# Reshaping a minibinder against a Nocardia NTF2 family protein

The surface our binder covers is mostly a stretch of β-strands, with a helix from the start of the target chain alongside. The target is a nuclear transport factor 2 (NTF2) family protein from Nocardia, possibly just one domain of it.

Target sequence: MAAVFASIALRRVDGKHTILDMHHGVHPDITVGQEGTASGRWTLRFRRVDLVERTETVATGEYADEYLVENGHWKIATCHFRQLWAITRPLDDACRITQ

Starting minibinder, 94 residues: HLPARVLTFRFRADPEGRPRLDEVSLEAVEDNPPGTLTVELVLPPGVTDADIERIKEIMRAFIEAADSLEDLARLLSAHPEAFFPYMNEMTLRL

Co-folded model of the target and the binder:
């Protein structure tokens, strides 16, 4: 599982990663409903440094999720994600990026 | 009113319980039959046919990583950024 995202999100050139990501789900607001239901709202904070293109992307999005209990386990029933905004900016040569 | 494009993927489990892609369409759907995972990606204007093929490649990577429809749903919900900049909204129903 982590290797799949490394191959997509953490591409390598000459043994070094070319994409650096930070991904945080923050500010959970969980509400328990009736008869084994719950809903959740989350905020995604995302930052990516692309070493090939020399760019930085910062993005924010929101989740509206619904959960159900099945056989004693909570499961996702629906997930709705929407990007609120994203900003991509170039990182000029004066910007030092270290790993 | 700019037209929105929705790329829809439907998955069913194979006999071993692993996700298998059943349908890809460019239309939103209202139903989610039992035993199905439905994923709708809203594509902003300017997304090309080549971009859609890239989205399908990304989706194949998720399918290969997932052990079940529930696992696929978890992975997709946790990583909407895998489809940036090709989509700005995702709906997933299990």
């Amino acid at each position: 599982m982590a290797a799949v995202f490394a191959s997509i999100a953490l591409r390598r050139v000459d043994g070094k990663h070319t994409i650096l990501d930070m991904h945080h789900g923050v500010h959970p607001d969980i509400t328990v409903g009736q008869e084994g239901t719950a809903s959740g709202r989350w905020t995604l904070r995302f930052r990516r440094v692309d070493l090939v293109e020399r760019t930085e992307t910062v993005a924010t999005g929101e989740y509206a999720d619904e959960y159900l209990v099945e056989n004693g386990h909570w499961k996702i029933a629906t997930c709705h994600f929407r990007q609120l905004w994203a900003i991509t900016r170039p990182l000029d040569d004066a910007c030092r990026i270290t790993q | 009113h700019l037209p929105a494009r929705v790329l829809t993927f439907r998955f069913r489990a194979d006999p071993e319980g692993r996700p298998r892609l059943d349908e890809v369409s460019l239309e939103a759907v209202e139903d989610n039959p039992p035993g199905t995972l439905t994923v709708e990606l809203v594509l902003p204007p300017g997304v090309t046919d080549a971009d859609i093929e890239r989205i399908k490649e990304i989706m194949r990577a998720f399918i290969e990583a997932a052990d079940s429809l529930e696992d696929l749903a978890r992975l997709l919900s946790a990583h909407p950024e895998a489809f940036f900049p090709y989509m700005n909204e995702m709906t997933l129903r299990l």

Every structure and binding effect here is a prediction, obtained by assessing computer-modelled interfaces rather than by measurement. Each step edits the baseline, the best design so far. Residues belong to the binder unless marked as the target's.

## 1. P44K and S77R

Q: Would the binder be predicted to bind better or worse after P44K and S77R?

A: Better. Ser77, in helix 2, makes a backbone hydrogen bond to target Tyr63 and touches target Cys79. Arginine keeps both, lies against that tyrosine and reaches target Asp65 to form a salt bridge. Loop residue 44, previously without a steady contact, only grazes target Gln83. Arginine is the likelier contributor, though the edits are not separated. Both enter the baseline.

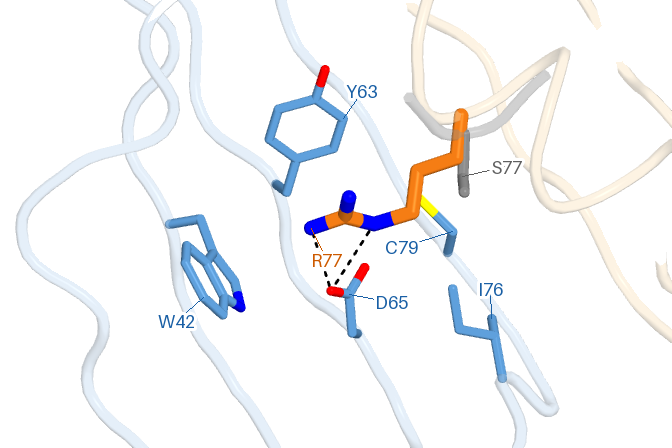
S77R near target Tyr63, Asp65 and Cys79, with the old side chain gray, the new one orange and target residues blue. Throughout, dashed lines are the polar contacts of just the one model drawn; only those that persist from model to model count as bonds in the text.

## 2. E81M and N88D

Q: Do E81M and N88D reduce predicted affinity for the target?

A: No, it seems steady. Loop residue Glu81 rests against target His23 and Phe46, hydrogen-bonding to the histidine but sitting near the like-charged target Asp21. Methionine keeps the packing and loses both the bond and the repulsion, which may cancel out. In strand 4, Asp88 retains asparagine's backbone pairing with target Gln83. The baseline stays.

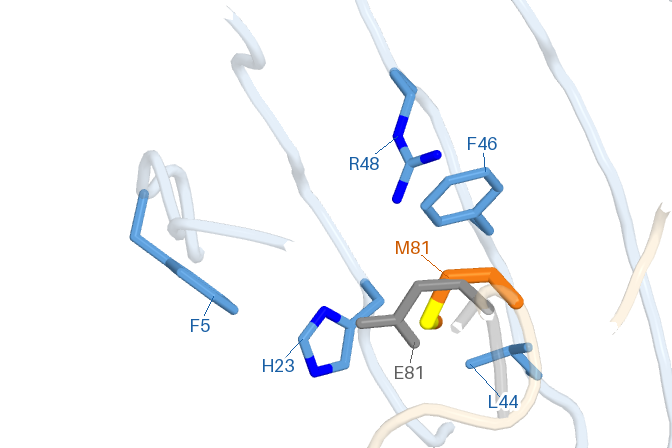
E81M beside target His23, Phe46 and Arg48.

## 3. R77L and E81Q

Q: How is modelled binding affected by R77L and E81Q?

A: Very negatively. No reliable bound arrangement emerges, so there are no new contacts to read. Leucine cannot reproduce Arg77's salt bridge to target Asp65, and glutamine removes the charge at 81. Either could matter, and neither is kept.

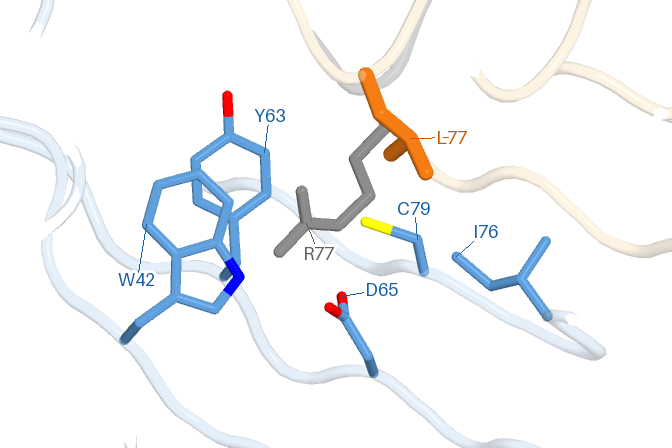
R77L among target Tyr63, Asp65 and Cys79.

## 4. R77E and E89F

Q: Should we expect R77E and E89F to leave binding intact, or change it?

A: Change it, much for the worse, in a prediction that again cannot place the binder with confidence. Glu77 would put a negative charge near target Asp65, while Phe89, in strand 4, cannot make glutamate's hydrogen bond to target His80. Repulsion is a plausible cause, but unproven. We drop both.

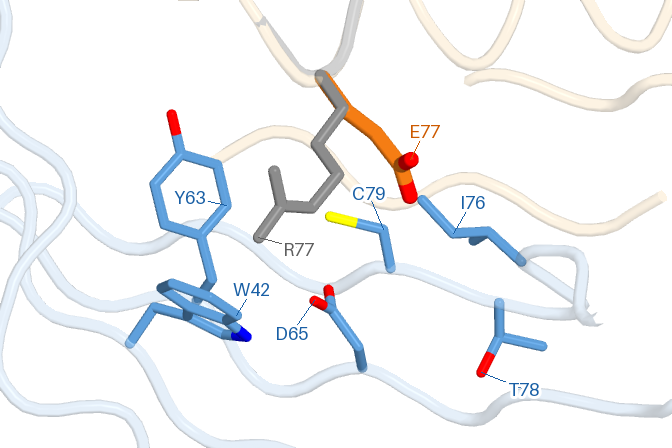
R77E laid onto the earlier design's pose, near target Tyr63, Asp65 and Cys79.

## 5. F84Y and L94I

Q: Is binding predicted to be better or worse after F84Y and L94I?

A: Worse, apparently. Loop residue Phe84 nestles against target Phe46, Ala59 and Phe81. Tyrosine keeps the alanine and meets target Gln83 but leaves both rings, perhaps because its hydroxyl suits that oily patch poorly. Terminal Ile94 keeps leucine's backbone bond to target Ala77 and adds packing there. Elsewhere, His79 loses target Phe5. The pair is discarded.

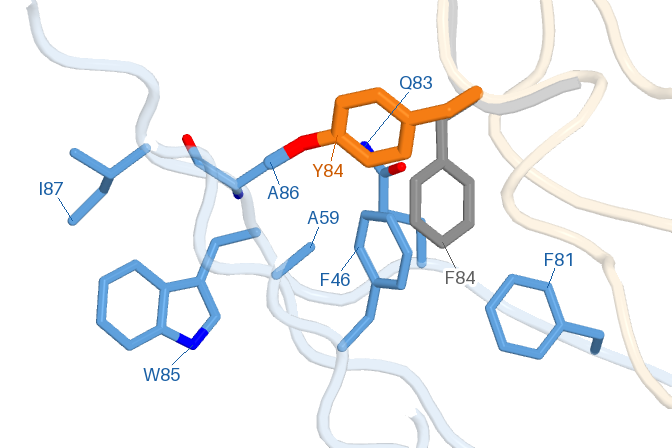
F84Y with target Phe46, Ala59, Phe81 and Gln83.

## 6. L75I and M90F

Q: Do L75I and M90F lower the computed affinity?

A: No, it seems to hold. Position 75, in helix 2, has no steady target contact with either side chain. In strand 4, Phe90 preserves methionine's backbone pairing with target Phe81 and adds packing against it, while Glu89 stops leaning on target His80. With no net gain, the baseline stands.

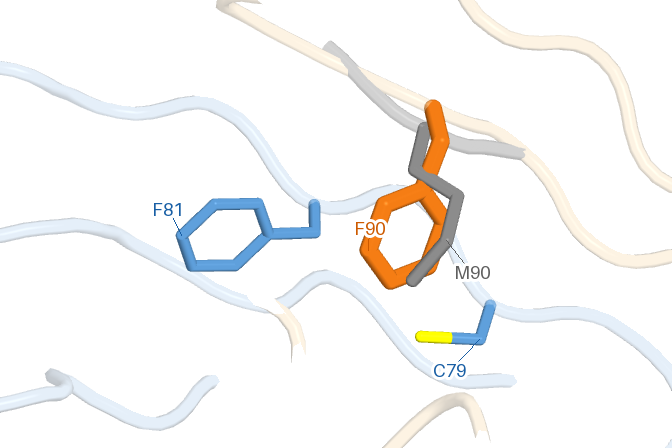
M90F next to target Cys79 and Phe81.

## 7. A65M and R93E

Q: How is predicted binding affected by A65M and R93E?

A: It isn't, really. In helix 1, Met65 just brushes target Phe5, where alanine had no steady contact. In strand 4, position 93 lies against target Thr78 as either arginine or glutamate, suggesting that its charge matters little. Neither edit is kept.

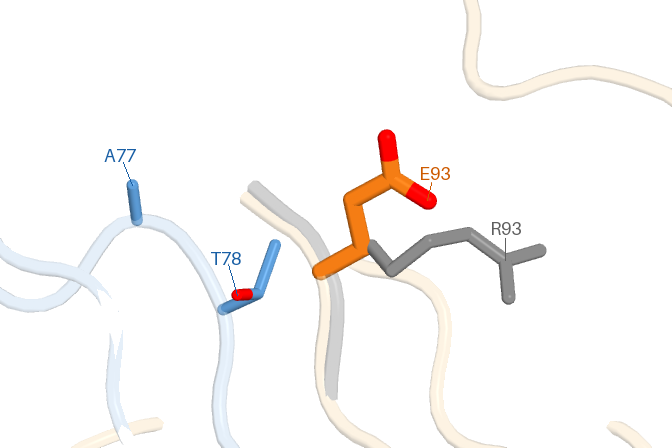
R93E beside target Ala77 and Thr78.

## 8. F84L and E89F

Q: Should we expect F84L and E89F to preserve modelled binding, or change it?

A: Change it, for the worse. The smaller Leu84 keeps target Phe81 and meets target Gln83, but loses target Phe46 and Ala59. Phe89 stays against target Arg82 while giving up target His80. Thr91 takes over hydrogen bonding to that histidine, and Met90 gains packing against target Phe81, apparently without making up the loss. We keep the baseline.

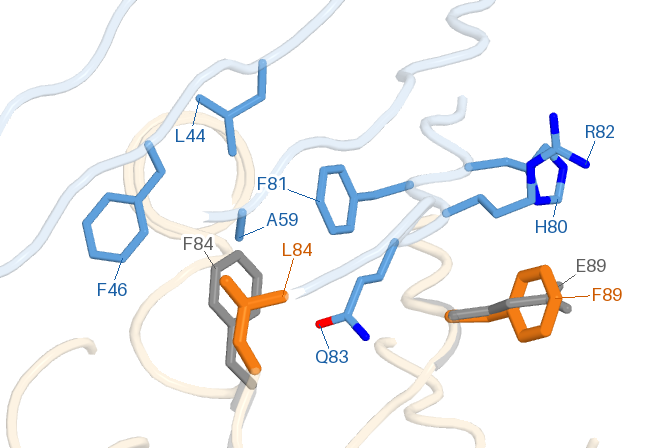
F84L and E89F with target Phe46, Ala59, His80, Phe81 and Arg82.

## 9. A65N and L75I

Q: Would predicted binding be better or worse after A65N and L75I?

A: Neither, it should be similar. Asn65 only skims target Ala3, and Ile75, like leucine, finds no steady partner. Both seem peripheral in this pose, and neither carries forward.

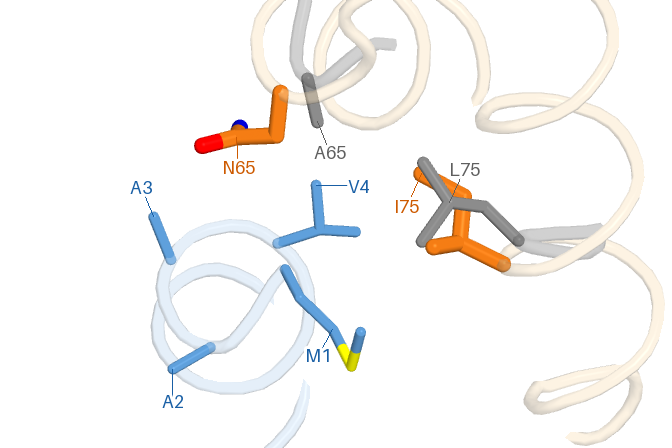
A65N and L75I with target Met1, Ala2, Ala3 and Val4.

## 10. R74S and L92I

Q: Do R74S and L92I weaken the expected affinity?

A: No, it looks unchanged. Position 74, in helix 2, has no steady target contact before or after. In strand 4, Ile92 matches leucine's backbone pairing and packing with target Cys79, as suits so conservative a swap. Glu89 and Arg93 lose some packing at no evident cost. The baseline remains.

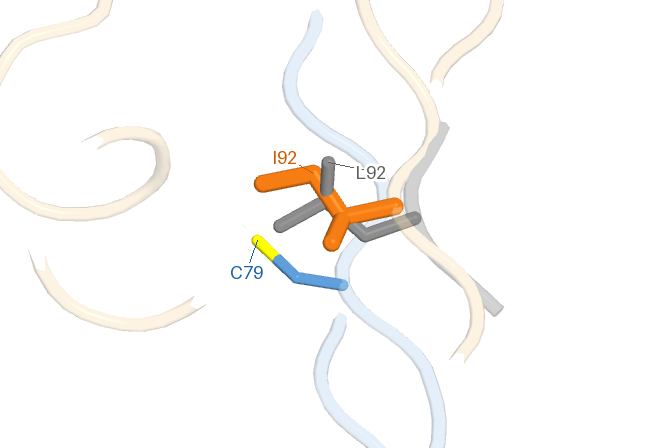
L92I beside target Cys79.

## 11. E81N and R93W

Q: What do E81N and R93W do to computed binding?

A: They weaken it. Asn81 escapes the repulsion from target Asp21 and still touches target Phe46, but loses target His23 entirely, perhaps because it is shorter than glutamate or methionine. Bulky Trp93 merely grazes target Ala77 and Thr78, where arginine sat against the threonine. Either could be responsible, and both are dropped.

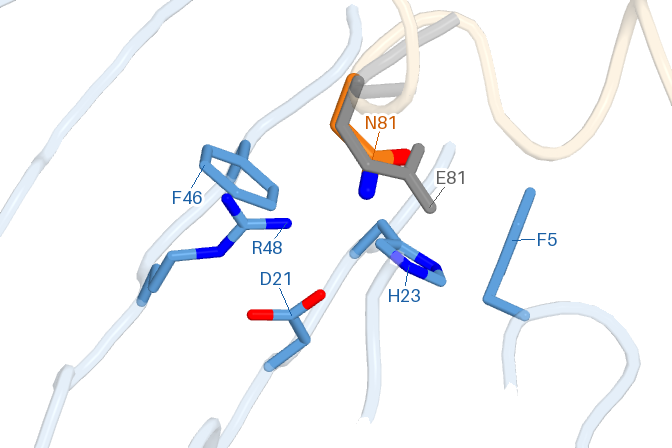
E81N among target Asp21, His23 and Phe46.

## 12. A61P and L94I

Q: Should we expect A61P and L94I to leave predicted binding intact, or change it?

A: Leave it intact. Proline can strain a helix, but position 61 in helix 1 has no steady target contact either way. Ile94 again keeps the backbone bond and adds packing at target Ala77. Its apparent harmlessness here points toward F84Y as the trouble in step 5. The baseline is unchanged.

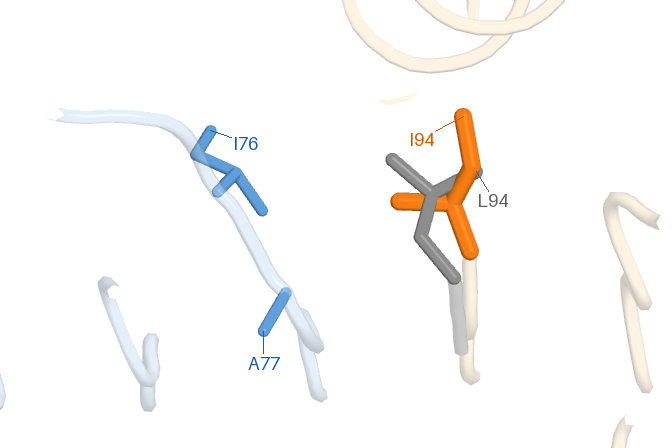
L94I near target Ile76 and Ala77.

## 13. A65F and M87Y

Q: Does the modelled binder bind better or worse after A65F and M87Y?

A: About the same. Phe65 reaches target Ala2 and Val4, which alanine does not. Loop residue Tyr87 keeps methionine's contact with target Phe81, adding packing and a backbone hydrogen bond at target Gln83. Phe84 also bonds to that glutamine, while Pro80 loses target Tyr63. More contacts need not mean a better prediction, and neither edit stays.

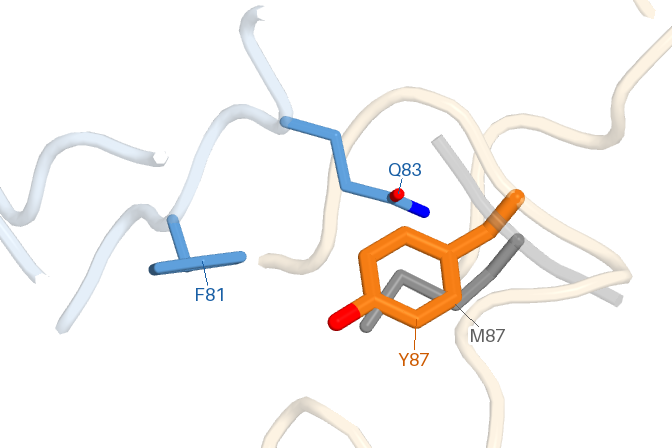
M87Y with target Phe81 and Gln83.

## 14. R77M and P80R

Q: Do R77M and P80R reduce predicted affinity?

A: Yes, it seems to fall sharply, and no dependable docking is found. Methionine lacks the charge to pair with target Asp65, and a long, charged arginine replaces the compact loop proline lying against target Tyr63 and Phe81. The starting design docks with Ser77, so a missing salt bridge alone is an incomplete explanation. We discard both.

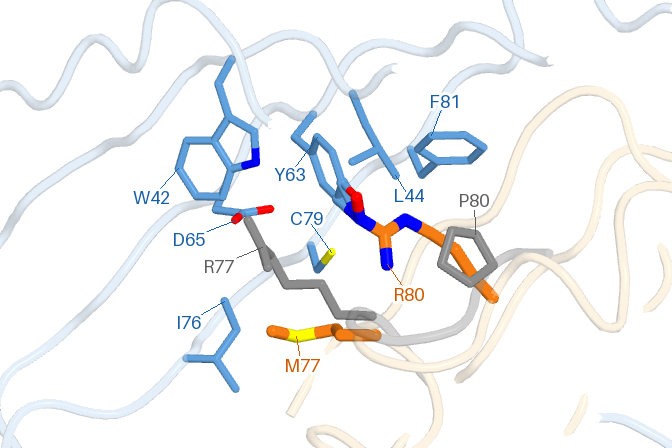
R77M and P80R with target Tyr63, Asp65, Cys79 and Phe81.

## 15. A73M and E81M

Q: How is modelled binding affected by A73M and E81M?

A: Very positively. In helix 2, Met73 reaches target Ile76 and Thr78, where alanine had no steady contact. Met81 sheds the repulsion from target Asp21, packs among target His23, Phe46, Phe81 and Gln83, and makes backbone hydrogen bonds to target His23 and Arg48.

The surrounding loop resettles. His79 and Pro80 now touch target His23, and Phe84 leaves its old patch for target Arg48, Thr57 and Ala86. E81M brought no gain alongside N88D in step 2, so the benefit may come from Met73 or from the combination. Both edits join the baseline.

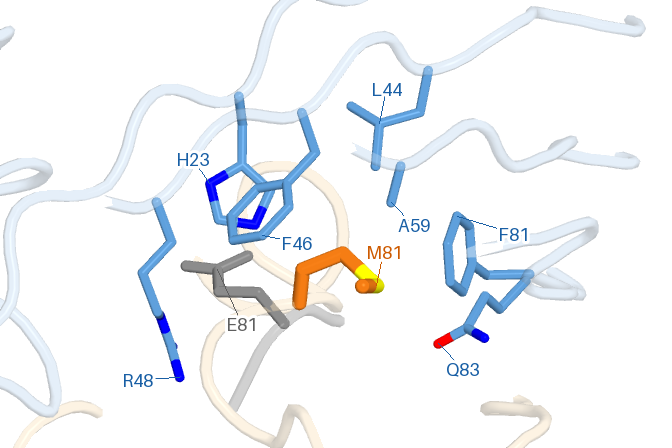
E81M among target His23, Phe46, Arg48, Phe81 and Gln83.

## 16. F84S and M90F

Q: Should we expect F84S and M90F to leave computed binding intact, or change it?

A: Change it, for the worse. Ser84 can hydrogen-bond to target Arg48 but loses the ring's packing against target Arg48, Thr57 and Ala86. Phe90 again adds contact with target Phe81, while Met87 loses it. Since M90F seemed harmless on the earlier baseline, the missing ring is the likelier cause. Neither is kept.

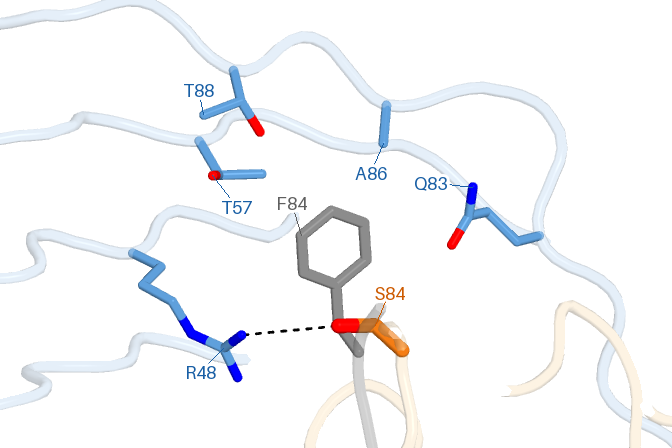
F84S near target Arg48, Thr57 and Ala86.

## 17. A78L and L94G

Q: Would the binder be expected to bind better or worse after A78L and L94G?

A: Neither, it should be similar. Leu78, in helix 2, only brushes target His23 and Tyr63, as alanine does. Gly94 keeps the backbone bond to target Ala77 with no side chain at all, although Arg93 slips off target Thr78. The baseline holds.

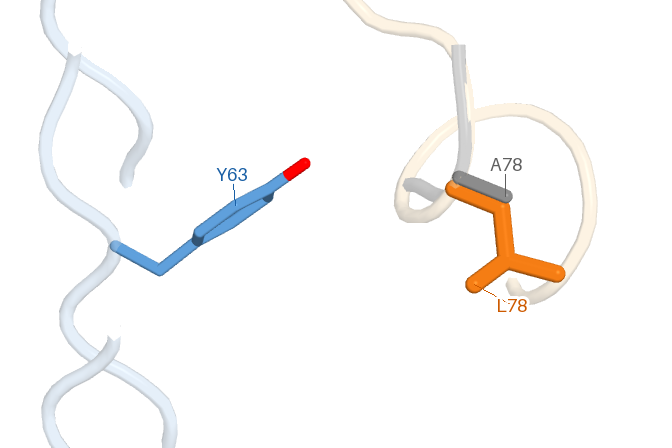
A78L beside target Tyr63.

## 18. A82K and L94Y

Q: Do A82K and L94Y reduce the predicted affinity?

A: No, it seems level. Loop residue Ala82 scarcely reaches the target, whereas lysine lies against target Phe5 and forms a salt bridge with target Asp21. The contacts do not explain why this brings no gain. Tyr94 keeps the backbone bond to target Ala77. Neither edit is adopted.

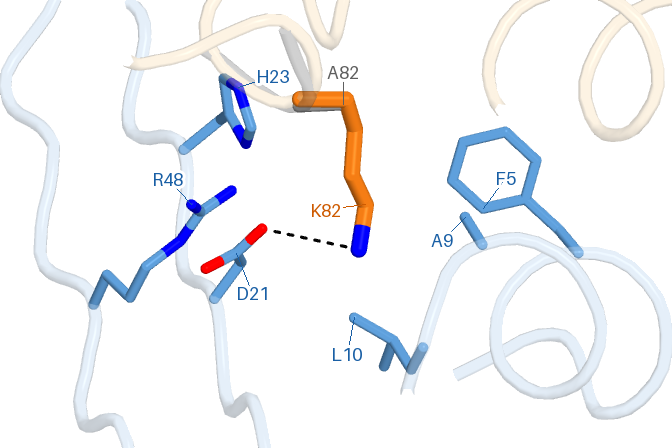
A82K with target Phe5, Asp21 and His23.

## What this target wants

The best design comes from step 15 and carries P44K, A73M, S77R and E81M. It is predicted to bind far better than the start, with a confidently modelled interface.

Final sequence: HLPARVLTFRFRADPEGRPRLDEVSLEAVEDNPPGTLTVELVLKPGVTDADIERIKEIMRAFIEAADSLEDLMRLLRAHPMAFFPYMNEMTLRL

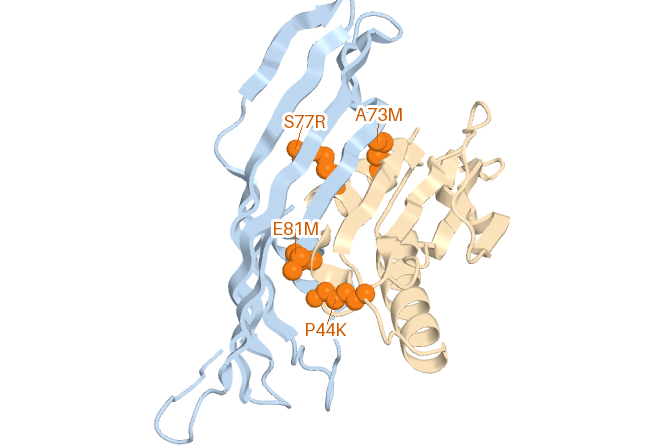
The whole final complex, with the target pale blue, the binder pale orange and side chains that differ from the start as orange spheres.

The predictions favor a binder whose last strand pairs with the target's backbone, joining positions 88, 90, 92 and 94 to target Gln83, Phe81, Cys79 and Ala77. Side chains there seem forgiving, especially at 94. In helix 2, they favor arginine at 77, reaching across target Tyr63 to target Asp65, and the flexible, hydrophobic methionine at 73, against target Ile76 and Thr78.

In the following loop, they favor keeping Pro80, placing methionine at 81 near target His23 and Phe46 (together with Met73), and retaining phenylalanine at 84.

The designs that fare worst replace Arg77 with leucine, glutamate or methionine. Those with tyrosine, leucine or serine at 84, phenylalanine at 89, or Asn81 paired with Trp93 also lose predicted binding. Each of these changes comes with a second edit, so treat them as things to avoid rather than proven causes. Extra bulk at 65, 78 or 87, or an added salt bridge from 82, brings no predicted advantage in the pairs tried.